# Mutations in a minibinder against phosphopantetheine adenylyltransferase

The target was bacterial phosphopantetheine adenylyltransferase, an enzyme of coenzyme A biosynthesis. Its site comprised an exposed β-strand edge and the surrounding helices and loops.

Target sequence: MTIKAIYPGTFDPVTNGHSDLIVRASKLFSEVIVGVAASPSKQPRFDLKQRVTMIEQVTKHLTNVTVVGFSGLLVDFAKQHQAKVLIRGLRAVSDFEYEFQLANMNRRLSPDLESVFLTPAEENSFISSTLVKEVALHHGDVGQFVHPIVKKALQQN

Starting binder, 63 residues: MNYLFVYVLRYEKLPDGGLKLVEPIIMIVNAESEEAIKLAREVIEKVIERHPDDEFVITIKLN

The predicted pose of the binder on its target:
């Protein structure tokens, strides 16, 4: 059976933690759509096109990964692409109560979508886009946390 | 609605004979949906297939 999964997020910008999960998802599912949320209320540092382009470059070696920008509800986006799985990242298995809250949220959004939670490799578990942007704002080296294309984009903004 | 909470715990064998938990997967699926249960089974099968030398503990809880 072929399974199409969506990995949604703002990705402002994509980090090594995100790309780790995309690679792992690409090995589990026949097709992975990275859904880049427009997220205007979060006032992202990079516009939607920039975020999509950076992820496309980072994942260009993965033949079953497609990057698509979207606005509006995640459940509508998932239905449009006929996806059956939502992929989420978790830091640790021990966060059972948090996992249960996430499953309840997904059920309210779309009862037809199943939740698969992946944990990043330990070395990438602490990387957030917020941390990366903070380090870059103070002219720190973000090379350990992001792809070189993303590092270059952060230096220009 | 009843849910299956499926924990796929994968352990790499270390040179000293110990085990290291690596990249666990958690699935929460509709226990009343045959299609959802089949999806969970296929994910488990694929992970085991990709890591034939690793040890697995698969825990399933009905809620």
């Amino acid at each position: 059976m072929t399974i199409k999964a969506i990995y949604p997020g703002t990705f402002d910008p994509v980090t090594n933690g995100h790309s780790d999960l995309i690679v792992r998802a690409s090995k589990l599912f026949s097709e992975v759509i990275v859904g880049v949320a427009a997220s205007p209320s979060k006032q992202p540092r990079f516009d939607l096109k920039q975020r999509v382009t950076m992820i496309e470059q980072v994942t260009k070696h993965l033949t079953n990964v497609t990057v698509v920008g979207f606005s509006g509800l995640l459940v509508d986006f998932a239905k449009q692409h006929q996806a059956k799985v939502l992929i989420r990242g978790l830091r640790a298995v021990s966060d059972f109560e948090y996992e249960f809250q996430l499953a309840n949220m997904n059920r309210r959004l779309s009862p037809d979508l199943e939740s698969v939670f992946l944990t990043p490799a330990e070395e990438n578990s602490f990387i957030s886009s917020t941390l990366v942007k903070e380090v870059a704002l103070h002219h720190g080296d973000v090379g350990q946390f992001v792809h070189p294309i993303v590092k270059k984009a952060l230096q220009q903004n | 609605m009843n849910y299956l909470f499926v924990y796929v715990l994968r352990y790499e064998k270390l040179p000293d004979g110990g085990l290291k938990l690596v990249e666990p997967i958690i699935m929460i699926v509709n226990a009343e949906s045959e299609e959802a249960i089949k999806l969970a089974r296929e994910v488990i099968e694929k992970v085991i297939e990709r890591h034939p030398d690793d040890e697995f503990v698969i825990t399933i809880k009905l809620n």

The binder's third strand paired with target S115 and F117, its helix lay against target I3, L28, F29 and V85, and its first strand faced target F96 and F100. All structures and outcomes here were computed predictions, untested by experiment. Each mutant was made from the running best, initially the starting binder, and compared with it.

## P24I + K38E

P24I + K38E was predicted to be neutral. In the loop before the third strand, isoleucine supplied the backbone NH that proline lacks and formed a main-chain hydrogen bond with target T119. On the helix, glutamate lost the lysine's packing against target M1. Neither mutation was kept.

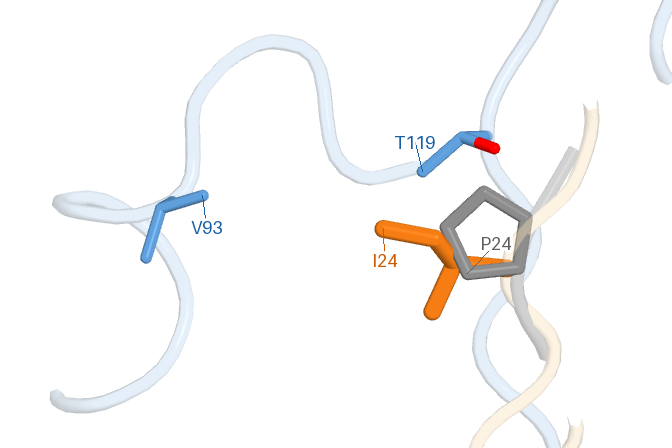
P24I beside target V93 and T119, with the old side chain gray, the new one orange and target residues blue. In every panel, a dashed line is a polar contact in that particular model; the discussion ignores those that don't recur across predictions.

## F5E + P24I

With F5E + P24I, the modelled interface held level, and the starting binder stayed the running best. I24 again paired with target T119. On the first strand, F5 had rested against target F96 and F100, whereas glutamate only grazed F100. Either the ring mattered little or the added backbone bond offset its loss.

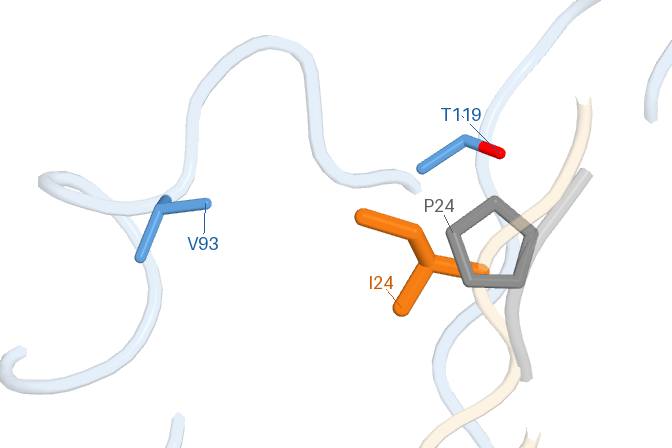
P24I near target V93 and T119.

## Y7Q + K46R

The prediction for Y7Q + K46R was neutral, and the pair was dropped. Glutamine gave up a marginal first-strand contact with target F96. Arginine, long and positive like lysine, preserved the helix's packing on target L28. Binder P24 lost its hydrogen bond to target T119 without evident cost.

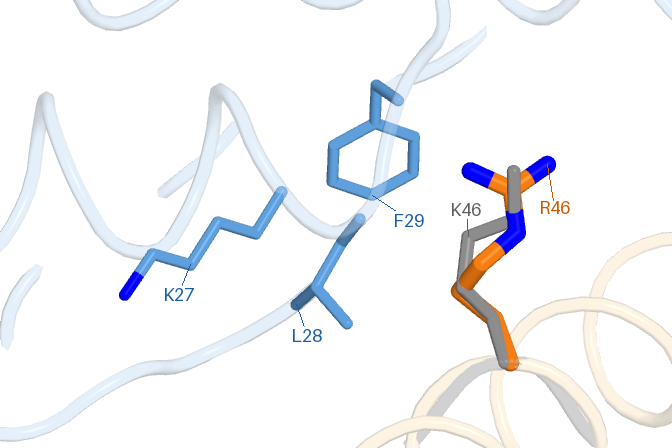
K46R beside target K27, L28 and F29.

## E23W + M27V

E23W + M27V was predicted to be deleterious. Loop residue E23 had formed a salt bridge with target R24, and third-strand M27 had packed against target V116. The mutant could not be placed reliably on the target, so the lost charge and the shorter strand side chain remained only possible causes.

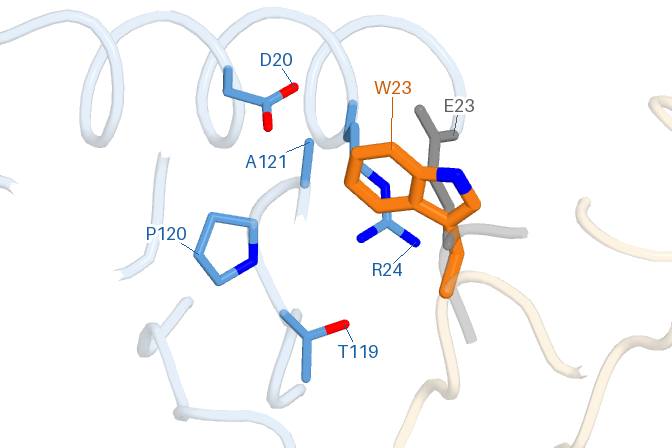
E23W with target D20, R24 and T119.

## M1S + R50L

With M1S + R50L, the modelled interface improved greatly, and this mutant became the running best. On the helix, R50 had held a positive charge near target K27. Leucine kept the packing without that charge, plausibly relieving repulsion while suiting the lysine's hydrocarbon stem. At the binder's N-terminus, serine lost only a faint contact with target R107, although neither mutation was tested alone.

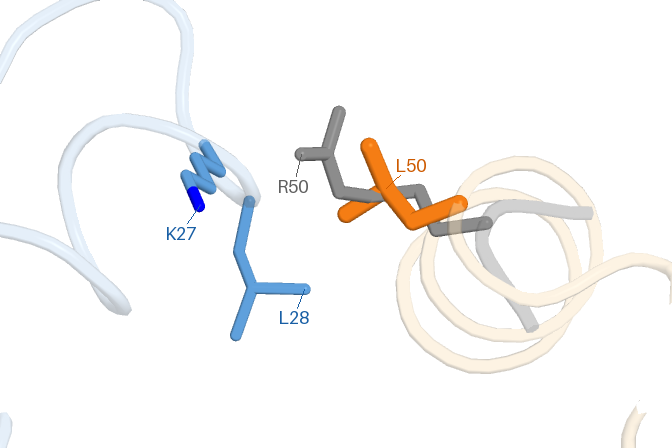
R50L beside target K27 and L28.

## I26L + I28K

The modelled interface deteriorated under I26L + I28K. Both third-strand positions kept their backbone pairing but stopped packing against target F117. K28 also left target F96 and F100, hydrogen-bonding to target N104 instead. That polar bond apparently could not replace nonpolar cover over the aromatic patch.

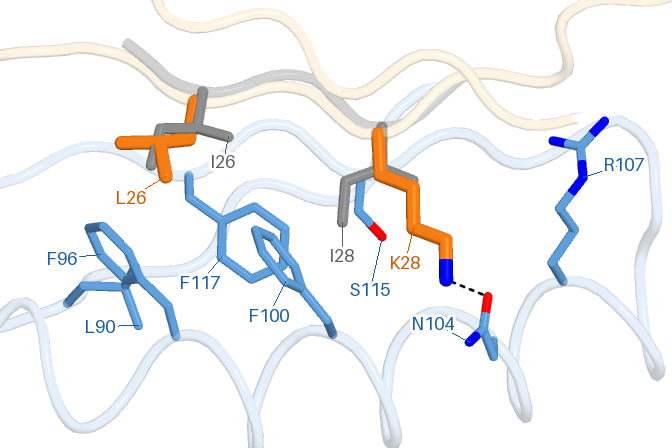
I28K and I26L with target F96, F100, N104 and F117.

## E23V + N30R

E23V + N30R was deleterious in the prediction. Valine still touched target R24 but could not form the loop's salt bridge. At the end of the third strand, arginine replaced a hydrogen bond to target E114 with a salt bridge. The new ion pair seemingly did not repay what was lost.

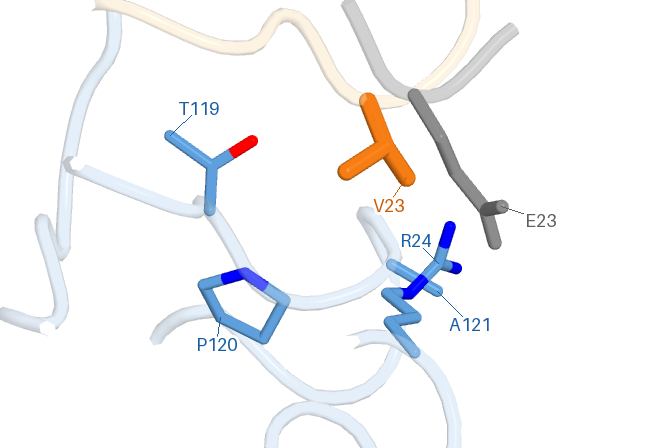
E23V near target R24 and A121.

## F5K + I28K

For F5K + I28K, the predicted effect was deleterious. K5 retained packing on target F96 and F100 and added a salt bridge to target E97. K28 lost contact with target F96 and F117 and brought its charge close to target R107. Its presence in two poorer mutants made I28K the likelier cause.

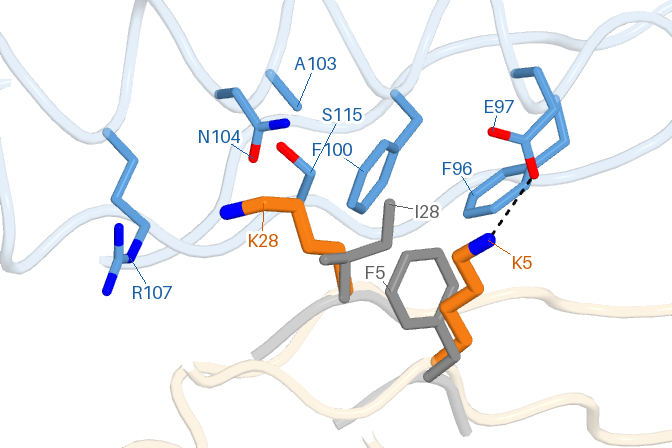
I28K and F5K with target F96, E97, F100 and R107.

## K38Q + L39I

K38Q + L39I was predicted to be beneficial, and both helix mutations were carried forward. Glutamine settled against target M1, which lysine had only brushed in the running best. Isoleucine kept the nonpolar contacts with target I3 and V85, while binder E35 gained packing on target K84. Together the mutations may have seated the helix more snugly.

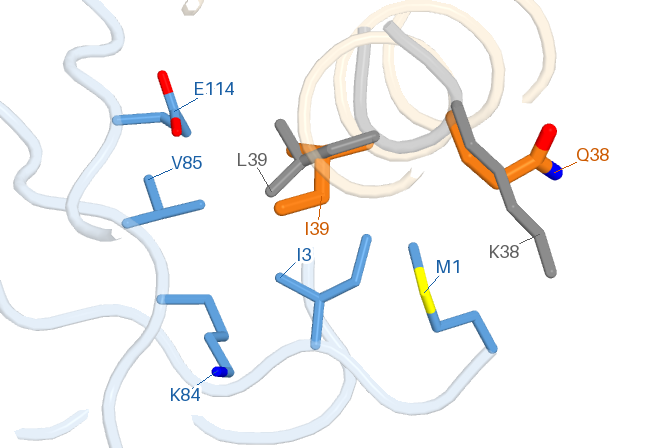
L39I and K38Q beside target M1, I3, K84 and V85.

## F5L + E42S + V57T

The modelled interface improved with F5L + E42S + V57T, making it the running best. Leucine only skimmed target F96, where phenylalanine had packed on both F96 and F100. On the helix, serine kept just a trace of glutamate's contact with target I3 and none with target M1. Fourth-strand position 57 had no stable target contact before or after. These thinner contacts did not explain the gain.

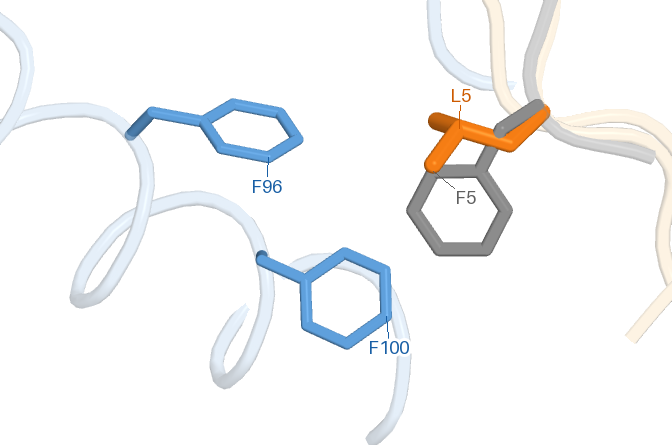
F5L with target F96 and F100.

## N30Y + E35Y

N30Y + E35Y was predicted to be strongly deleterious. Y30 left target E114 for N104 and R107, while Y35 on the helix packed on target M1 and K84 without the former salt bridge to K84. Binder I28 also lost its backbone bond to target S115, suggesting that the bulky rings disturbed the strand pairing.

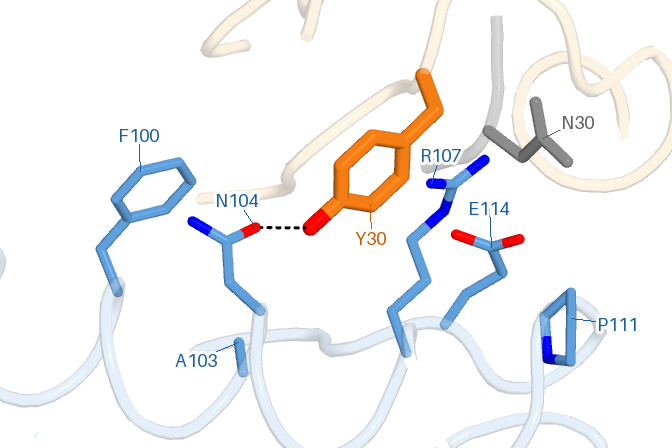
N30Y among target N104, R107 and E114.

## D16S + T57I

D16S + T57I left the modelled interface essentially unchanged and was not retained. Neither the loop position nor the fourth-strand position engaged the target steadily with either side chain, consistent with the neutral result.

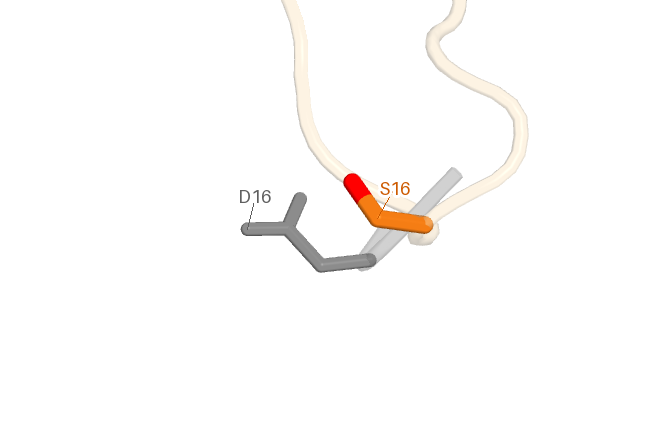
D16S, with no target residue near enough to be drawn.

## I26H + I39F

With I26H + I39F, the modelled interface deteriorated sharply. Histidine kept the strand's contacts and added target L90, but put a polar ring on a nonpolar surface. Phenylalanine reached from the helix to target F29, E114 and V116, while binder P24, V29 and Q38 lost contacts with target T119, E114 and M1, respectively. The larger residue at 39 may have shifted the binder, though its effect was not isolated.

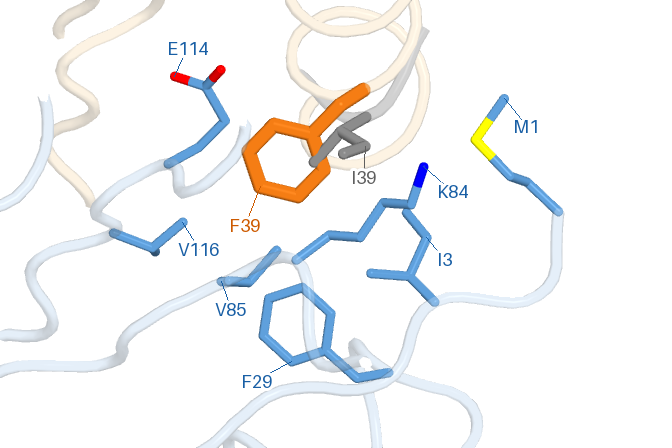
I39F among target I3, F29, V85 and V116.

## I28Y + V29N + E35D

The prediction for I28Y + V29N + E35D was strongly deleterious. Tyrosine gained hydrogen bonds to target N104 and R107 but gave up target F117. N29 still touched target E114, and the shorter D35 kept the salt bridge to target K84. Lost packing on F117 was one plausible cause; another was the replacement of two β-branched residues, which favor strands.

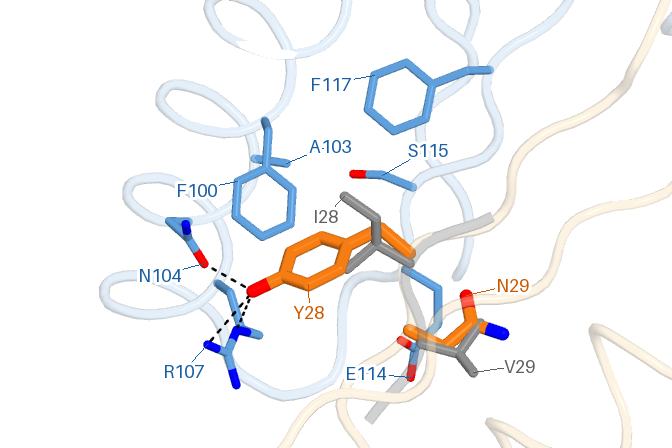
I28Y and V29N with target N104, R107, E114 and F117.

## I25F + I28H + K46Y

A large deterioration of the modelled interface followed I25F + I28H + K46Y. The strand isoleucines had covered target L118, F100 and F117, and the helix lysine had lain against target L28. With rings at all three positions, no dependable arrangement of the complex emerged, so new contacts could not be assessed.

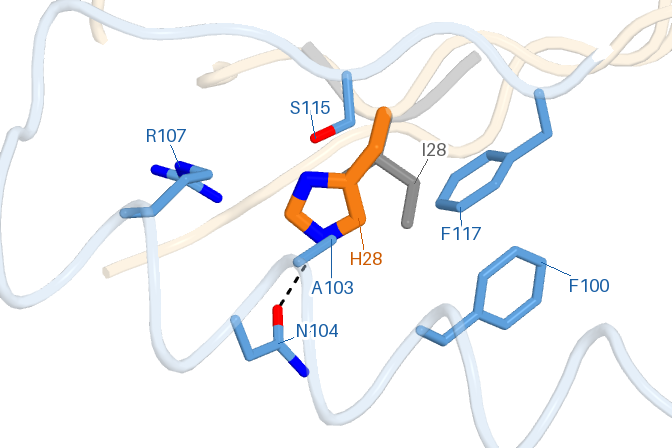
I28H near target F100, N104 and F117.

## I26R + S42N

I26R + S42N was predicted to be neutral, leaving the running best in place. Arginine preserved the backbone pairing and packed on target L90, F96 and F117, probably through its long hydrocarbon stem. Asparagine restored helix contacts with target M1 and I3, without net benefit for the pair.

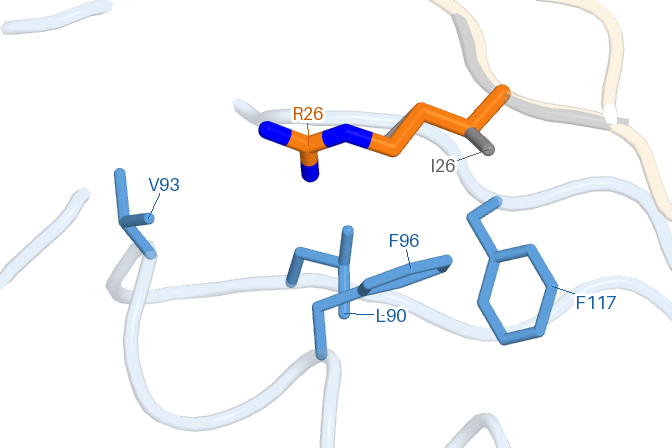
I26R beside target L90, F96 and F117.

## I25T + N30D + E35Q

Under I25T + N30D + E35Q, the modelled interface deteriorated markedly. Threonine still met target L118, but offered less nonpolar surface. D30 exchanged the hydrogen bond to target E114 for a salt bridge to target R107, and binder V29 also lost E114. Q35 hydrogen-bonded to the backbone of target D112 but gave up the salt bridge to target K84. As with N30Y + E35Y, new polar contacts appeared to be poor substitutes for the original ones.

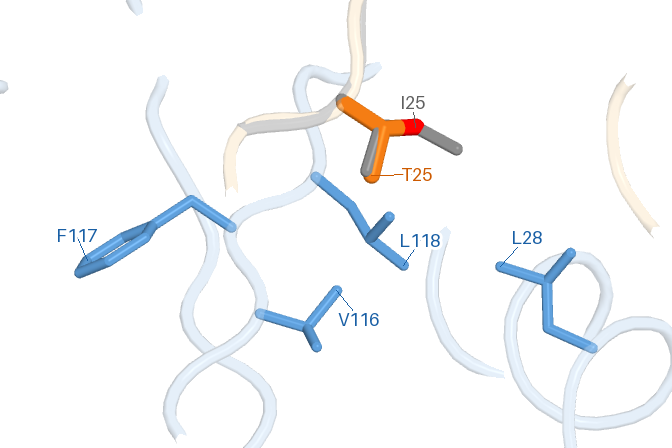
I25T with target L28, V116 and L118.

## M1S + F5L + K38Q + L39I + E42S + R50L + V57T

The best design overall carried these seven mutations, and its confidently modelled interface was greatly improved over the start. Its third strand was unchanged. In the final model, binder S1 also hydrogen-bonded to target R107, and binder K20 formed a salt bridge with target E122.

Final sequence: SNYLLVYVLRYEKLPDGGLKLVEPIIMIVNAESEEAIQIARSVIEKVIELHPDDEFTITIKLN

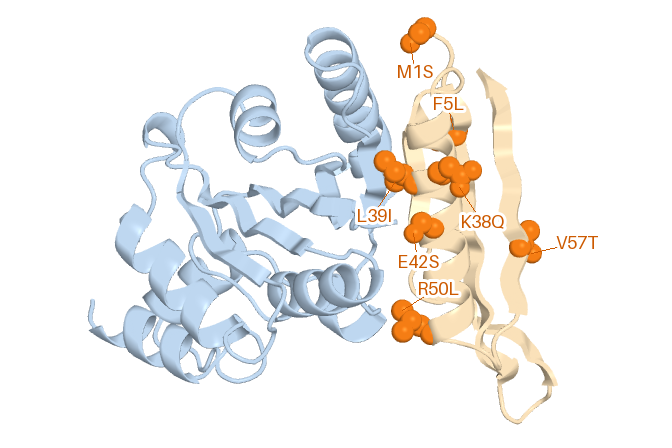
The whole final complex, with the target pale blue, the binder pale orange and side chains that differ from the start as orange spheres.

## What this target wants from a binder

The predictions favored a binder strand paired with target S115 and F117 and carrying nonpolar side chains: I25 on target L118, I26 on target F96 and F117, M27 on target V116, and I28 on target F100 and F117. Every mutant with lysine, tyrosine or histidine at 28 fared worse, whereas position 26 accommodated arginine in one pairing.

On the binder helix, they favored glutamine at 38, a moderate aliphatic residue at 39 against target I3 and V85, and an uncharged, nonpolar residue at 50 beside target K27. Around the rim, they favored keeping binder E23, N30 and E35 opposite target R24, E114 and K84, respectively. Binder positions 5, 16, 42 and 57 appeared more permissive.

The changes to avoid were bulky rings at 30, 35 or 39, polar groups at 28, and loss of the rim's salt bridges, even when new contacts formed in exchange. Because mutations always came in combination, each of these positional preferences remained an inference from the predictions.